# Mutating a minibinder against a SnoaL-like domain protein

The target was a SnoaL-like domain protein from Myxococcales.

Target sequence: MSDTRKHDTDLNDLIRRGKALEGFEQYYADDVVMMENDQIFEGKQVNRERELEFFSNVEQVHEFRIGASAVEGDTSFCEQFIDVTFKDGNRMTMDEIAVRTWKDGKVVKERFVYKGL

Starting binder: PMFFVPVNLTDEEVKERLEDFEETMKDLEEKLKAAEEAGDEDLEKKVKEFLTSMKLYIVIFAKAVKNYKNQ

Backbone model:
Amino acid sequence: MSDTRKHDTDLNDLIRRGKALEGFEQYYADDVVMMENDQIFEGKQVNRERELEFFSNVEQVHEFRIGASAVEGDTSFCEQFIDVTFKDGNRMTMDEIAVRTWKDGKVVKERFVYKGL
Amino acid sequence: PMFFVPVNLTDEEVKERLEDFEETMKDLEEKLKAAEEAGDEDLEKKVKEFLTSMKLYIVIFAKAVKNYKNQ
Repeated sequence: MSDTRKHDTDLNDLIRRGKALEGFEQYYADDVVMMENDQIFEGKQVNRERELEFFSNVEQVHEFRIGASAVEGDTSFCEQFIDVTFKDGNRMTMDEIAVRTWKDGKVVKERFVYKGL
Repeated sequence: PMFFVPVNLTDEEVKERLEDFEETMKDLEEKLKAAEEAGDEDLEKKVKEFLTSMKLYIVIFAKAVKNYKNQ
């Protein structure tokens, strides 16, 4: 098993066990770039705060699930299923792929890809 | 997003995760103290950020699990 596949598997297992923050701290580079839609967010602390802000606005989690994954070279792909209701009552259901670029055992870039309507 | 919170957990799994949080918090507090004593300002800042984030994350986790069990 390649080092990238081993690390990505461990990261996904940490997320499944409710240890996503620990996985983020262990596996994400200080200068990680995360991308969603047309926006780019640079830096580990910036992205940590954005992730925590997102979930601080969630009232009800109906499902968070990590699905199938694959690795090609230093790029990993993972299906993610999200179904939440926010504190303002809005419900969001998202079926997406997390695409991670690995370098030296760390995620240096992550892009979330989901189907458009 | 990647900070997923699994909500379909048994009471025992929730207990285990909360114990893991406490262990991690203790370890981070020891690392913070060591960084402060060594004068390592970069490490001190990083450990403080992680520690602060862990405190918020555990609140989010506990609330999400509680709300799921009450629906």

All structures and binding effects here are computed predictions that only experiments could confirm.

## Met2 to leucine, Arg17 to phenylalanine

My guess from the prediction was that leucine in place of the binder's Met2, with phenylalanine in place of Arg17, left binding about unchanged. In the N-terminal loop, Leu2 kept methionine's contacts with target Ile15, Phe24 and Tyr28. On helix 1, Phe17 gave up a salt bridge to target Glu22 and a hydrogen bond to target Gly18, but removed a positive charge near target Lys19, perhaps compensating. The starting sequence remained the working design.

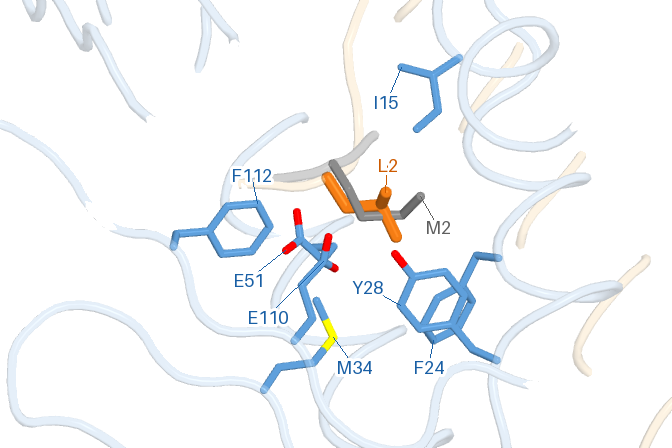
Leucine (orange) in place of Met2 (gray), with target residues including Ile15, Phe24 and Tyr28 in blue. These views use one predicted model apiece and draw its polar contacts as dashes; only those that persist from model to model count as bonds in the text.

## Glu49 to tryptophan, Met54 to tyrosine

With tryptophan in place of Glu49 and tyrosine in place of Met54, the binder was predicted to bind more weakly. Both helix 2 residues gained hydrogen bonds, Trp49 to the target's own Glu49 and Tyr54 to target Glu22, while binder Ser53 lost touch with target Leu21. These contacts did not readily explain the decline, and neither mutation was kept.

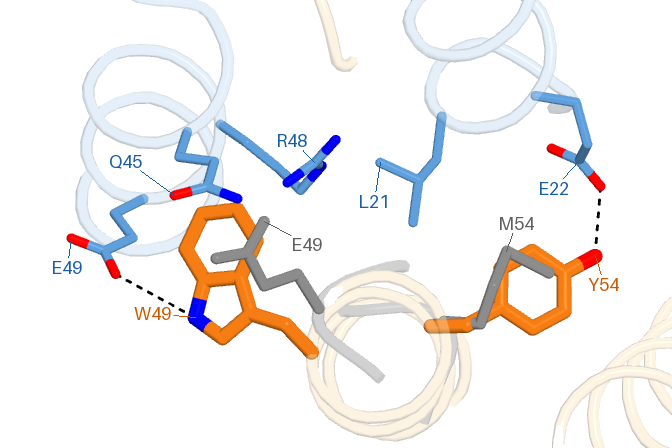
Tryptophan and tyrosine in place of Glu49 and Met54, with target Glu22, Arg48 and Glu49.

## Pro6 to leucine, Leu56 to methionine

Leucine in place of Pro6, with methionine in place of Leu56, was computed to be highly unfavorable for binding. Pro6 had rested against target Gly18, while Leu56 on helix 2 only grazed target Leu52. The candidate could not be placed reliably and was dropped. Proline's rigidity may have helped shape the loop.

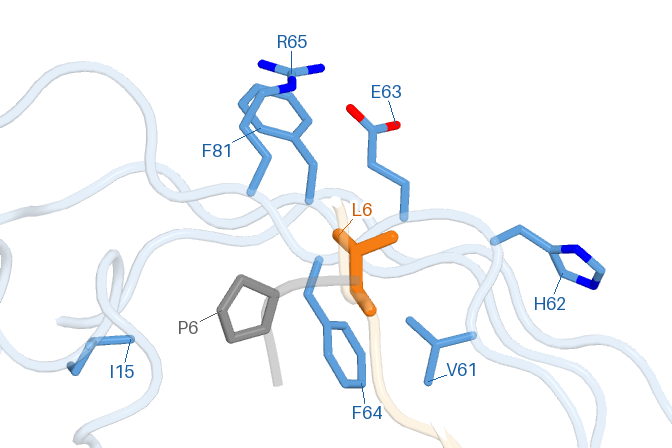
Leucine in place of Pro6, overlaid on the earlier pose, with target Ile15, Val61 and Phe64.

## Pro1 to glutamate, Phe4 to valine

Glutamate in place of Pro1 and valine in place of Phe4 marked a large predicted regression from the working design. Pro1 had nestled against target Phe54, Phe55 and Ile82, and Phe4 against a patch including target Ile15, Phe64 and Ile66. No convincing pose emerged. Adding charge while shrinking a side chain plausibly suited this greasy region poorly.

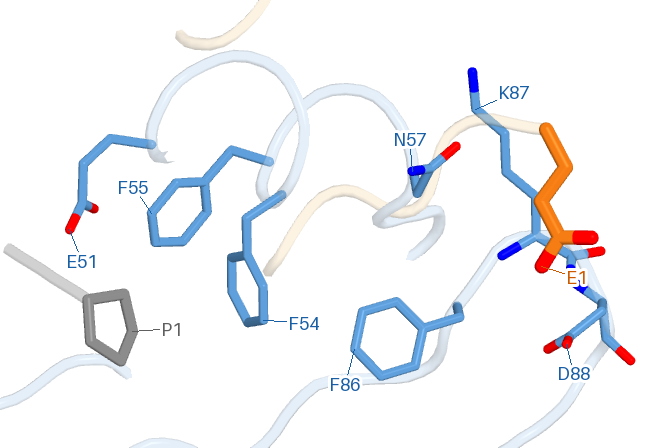
Glutamate in place of Pro1, overlaid on the earlier pose, with target Glu51, Phe54 and Phe55.

## Val5 to asparagine, Asp40 to glycine

In the model, asparagine in place of Val5 and glycine in place of Asp40 appeared to leave the binder much worse at binding. Val5 had touched target Phe64, whereas Asp40, in another loop, had no lasting target partner. The candidate's placement was uncertain, so lost hydrophobic contact and a looser fold were both possible causes.

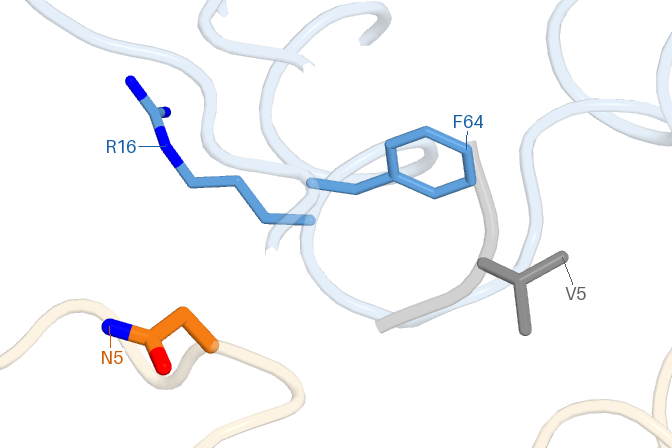
Asparagine in place of Val5, overlaid on the earlier pose, with target Arg16 and Phe64.

## Phe4 to methionine, Phe50 to tyrosine

My reading of the prediction was that methionine in place of Phe4, with tyrosine in place of Phe50, strengthened binding. Met4 still met target Phe64, Gln80 and Ile82, though no longer Ile15 or Ile66. On helix 2, Tyr50 stayed against target Leu21 and Glu25 but left Glu22.

Flexible methionine may have fitted more comfortably, or tyrosine's hydroxyl may have suited the polar surroundings, but the contacts alone did not explain the gain. Both mutations entered the working design.

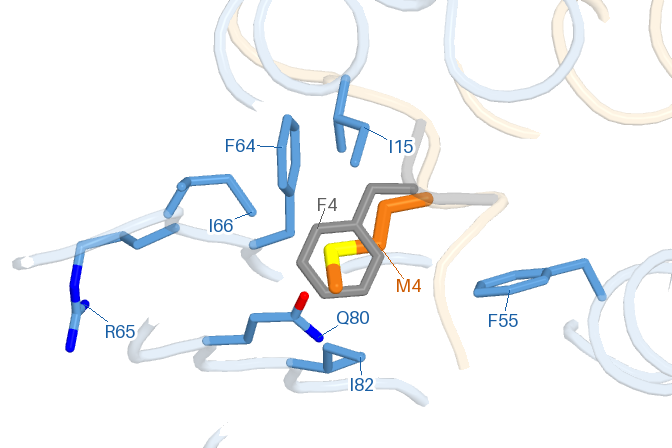
Methionine in place of Phe4, with target Phe64, Gln80 and Ile82.

## Pro1 to asparagine, Tyr68 to serine

With asparagine in place of Pro1 and serine in place of Tyr68, modelled binding was weaker than for the new working design. Asn1 retained only target Phe54 from proline's hydrophobic partners and lost the backbone hydrogen bond to target Gln80. Late in helix 2, Ser68 gained a hydrogen bond to target Val61's backbone, apparently too little to compensate. The pair was discarded.

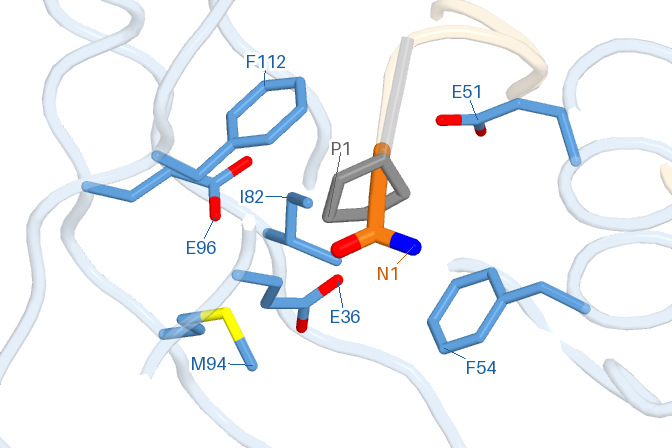
Asparagine in place of Pro1, with target Phe54, Ile82 and Met94.

## Asp20 to alanine, Ser53 to glutamine

Alanine in place of Asp20, with glutamine in place of Ser53, was predicted to be very unfavorable. Asp20 on helix 1 had formed a salt bridge with target Lys19, and Ser53 on helix 2 had sat against target Leu21 and Arg48. Alanine cannot pair with a charge, and glutamine may have been too long, but there was no dependable pose to inspect.

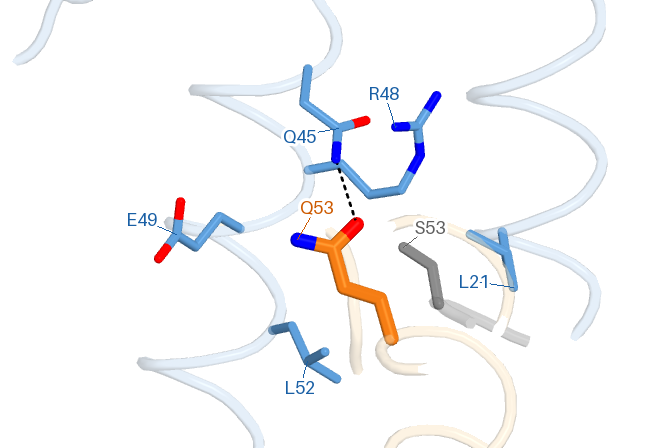
Glutamine in place of Ser53, with target Leu21, Arg48 and Leu52.

## Pro1 to aspartate, Asp20 to alanine

Aspartate in place of Pro1 and alanine in place of Asp20 amounted to a steep computed step back from the working design. The pair put a charge where proline had met hydrophobic target residues and removed the partner of target Lys19. Either could have mattered, and the binding arrangement was unresolved.

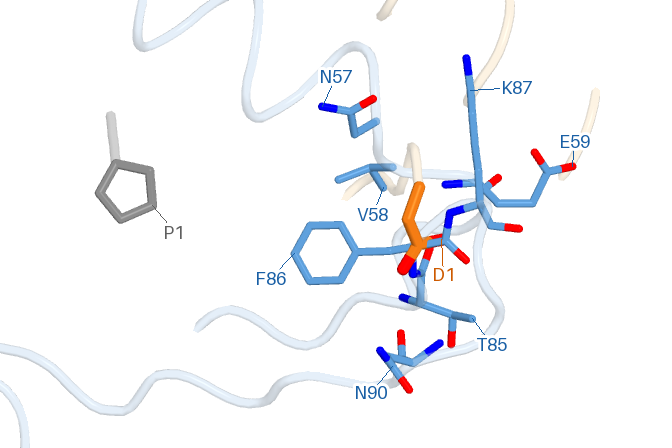
Aspartate in place of Pro1, overlaid on the earlier pose, with target Asn57, Glu59 and Lys87.

## Pro6 and Tyr68 to leucine

In the model, leucine in place of both Pro6 and Tyr68 appeared to make a far poorer binder. Leu6 met target Phe55 instead of Gly18 and Phe64, while binder Pro1 lost its contact with that same Phe55 and its hydrogen bond to target Gln80. Leu68 lost tyrosine's faint contacts. The shifts suggested a rearranged loop, consistent with a shaping role for Pro6.

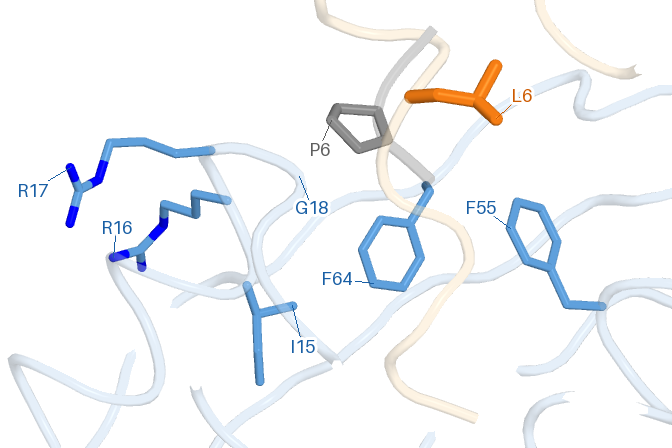
Leucine in place of Pro6, with target Gly18, Phe55 and Phe64.

## Arg17 to aspartate, Lys63 to tyrosine

I took the prediction to mean that aspartate in place of Arg17, with tyrosine in place of Lys63, greatly weakened binding. Arg17 had paired with target Glu22, and Lys63 on helix 2 with target Glu59. No trustworthy pose remained. Since phenylalanine had been tolerated at 17, a negative charge there or the change at 63 seemed likelier causes than simply losing arginine.

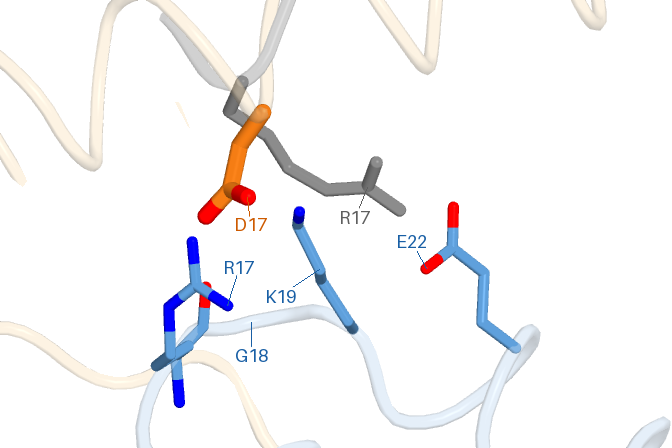
Aspartate in place of Arg17, with target Gly18, Lys19 and Glu22.

## Met2 to alanine, Asn67 to aspartate

Given alanine in place of Met2 and aspartate in place of Asn67, the binder was expected to hold the target more weakly. Ala2 kept the backbone hydrogen bond to target Glu51 but, unlike leucine, no longer reached target Ile15, Phe24 or Tyr28. On helix 2, Asp67 lost the hydrogen bond to target Glu59's backbone, probably because aspartate lacks asparagine's donor group.

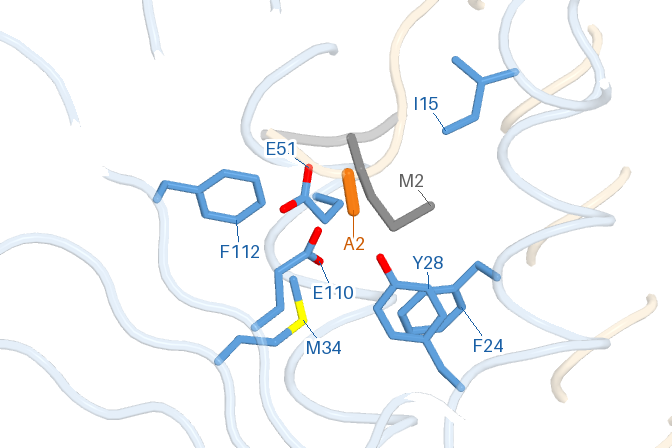
Alanine in place of Met2, with target Ile15, Phe24, Tyr28 and Glu51.

## Lys46 to glutamate, Tyr68 to histidine

Glutamate in place of Lys46, with histidine in place of Tyr68, was unfavorable for predicted binding. The charge reversal on helix 2 removed a salt bridge to target Asp30, while His68, like tyrosine, only brushed the target. The bridge was a plausible cause, although the binder's Tyr57 and Gln71 also lost interactions.

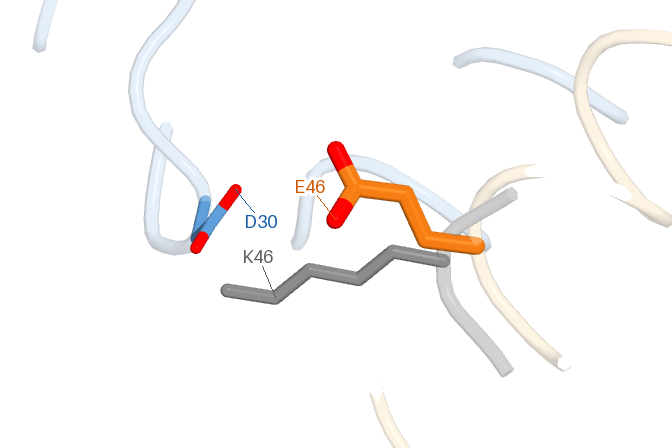
Glutamate in place of Lys46, with target Asp30.

## Val5 to threonine, Glu49 to aspartate

Threonine in place of Val5 and aspartate in place of Glu49 brought a major modelled regression from the working design. Val5 had only skimmed target Val61 and Phe64, and binder Glu49 had formed a salt bridge with target Arg48. The candidate found no clear position on the target, and the old contacts hardly explained so large an effect.

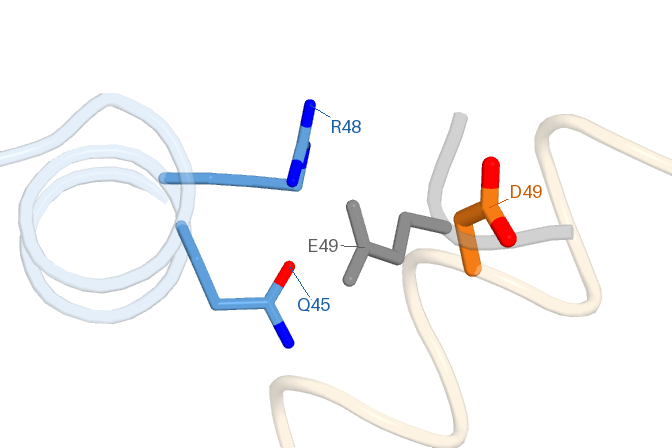
Aspartate in place of binder Glu49, with target Gln45 and Arg48.

## Pro6 to histidine, Ser53 to phenylalanine

Histidine in place of Pro6 and phenylalanine in place of Ser53 appeared to leave the modelled binder much worse off. The pair removed the loop's rigid proline and put a bulky ring where serine had adjoined target Leu21 and Arg48. Without a reliable pose, loop distortion and crowding both remained conjectures.

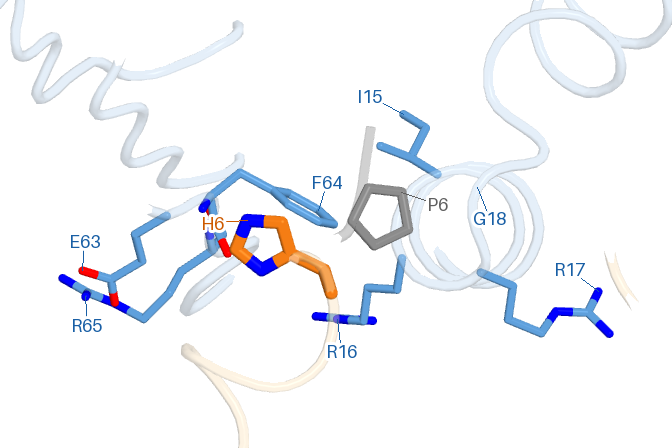
Histidine in place of Pro6, overlaid on the earlier pose, with target Ile15, Gly18 and Phe64.

## Met4 to tyrosine, Val5 to tryptophan

My guess from the model was that tyrosine in place of Met4, with tryptophan in place of Val5, sharply weakened binding. Tyr4 kept methionine's partners and added a hydrogen bond to target Glu96, while Trp5 reached target Gly18 and Phe55. However, binder Pro1 left target Ile82, and the salt bridges to target Arg48 and Glu59 disappeared. The adjacent rings may have nudged the binder out of position.

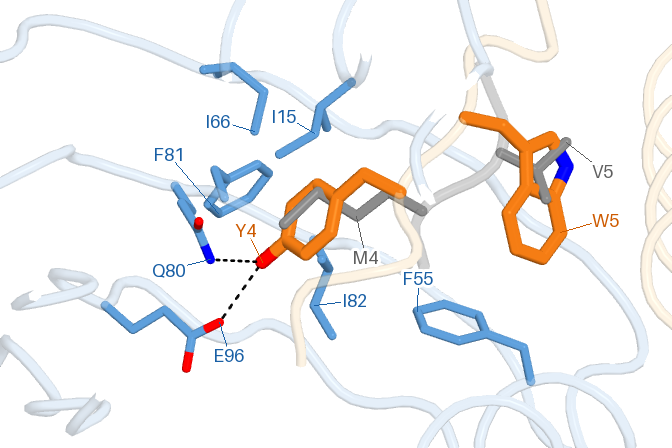
Tyrosine and tryptophan in place of Met4 and Val5, with target Phe55, Ile82 and Glu96.

## Phe3 and Lys46 to tyrosine

With tyrosine in place of both Phe3 and Lys46, predicted binding was far weaker. In the loop, Phe3 had been surrounded by target residues including Leu21, Phe24, Leu52 and Phe55, where burying a hydroxyl could be costly. Tyr46 also could not replace the salt bridge to target Asp30. The candidate's pose was too uncertain to interpret.

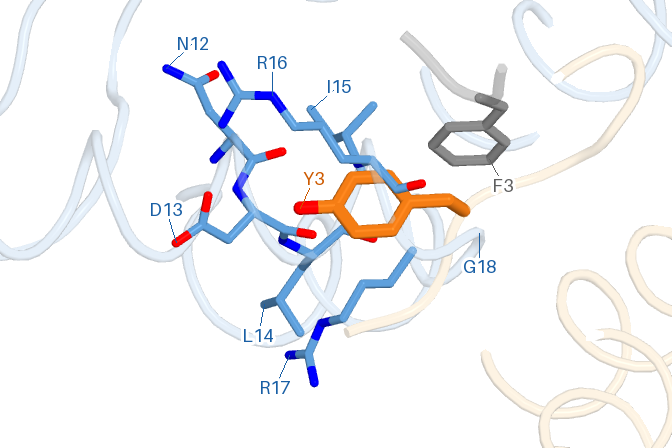
Tyrosine in place of Phe3, overlaid on the earlier pose, with target Leu14, Ile15 and Gly18.

## Glu49 to aspartate, Ser53 to alanine

Aspartate in place of Glu49, with alanine in place of Ser53, was computed to be favorable for binding. Asp49 still touched target Gln45 but lost the salt bridge to target Arg48. Ala53 kept serine's contacts with target Leu21 and Arg48.

Alanine favors helices and may have suited the neighboring leucine better, though neither mutation was tested alone. Asp49's presence here also cast suspicion on Thr5 in their earlier pairing. Both new mutations were kept.

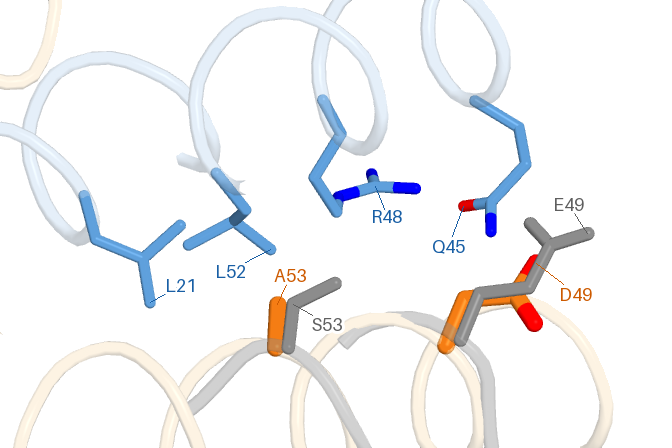
Alanine and aspartate in place of Ser53 and Glu49, with target Leu21, Gln45 and Arg48.

## The final design and what this target wants

The best design carried methionine in place of Phe4, aspartate in place of Glu49, tyrosine in place of Phe50 and alanine in place of Ser53. It was predicted to bind far better than the start, with moderate confidence in its interface.

Final binder: PMFMVPVNLTDEEVKERLEDFEETMKDLEEKLKAAEEAGDEDLEKKVKDYLTAMKLYIVIFAKAVKNYKNQ

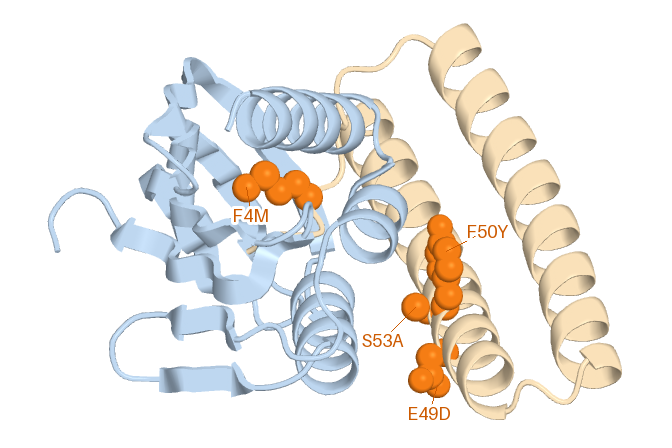
The final complex, with the target pale blue, the binder pale orange and the mutated side chains as orange spheres.

Because mutations came in pairs, preferences at single positions remained inferences. The predictions favored a hydrophobic N-terminal loop on the binder: proline at 1 against target Phe54 and Phe55, methionine or leucine at 2 reaching target Tyr28, phenylalanine at 3 beside target Leu21 and Phe24, and methionine at 4 against target Phe64 and Ile82, followed by valine and proline.

Along binder helix 2, they favored tyrosine at 50 and a small alanine at 53 against target Leu21, with aspartate at 49. Lysines at 46 and 63 paired with target Asp30 and Glu59, and asparagine at 67 bonded to the latter's backbone. On helix 1, binder Asp20 paired with target Lys19.

The predictions disfavored candidates that replaced either loop proline, made the loop more polar, enlarged position 53, or removed the binder's charges at 20, 46 or 63. Larger aromatics offered no shortcut, even when they added hydrogen bonds.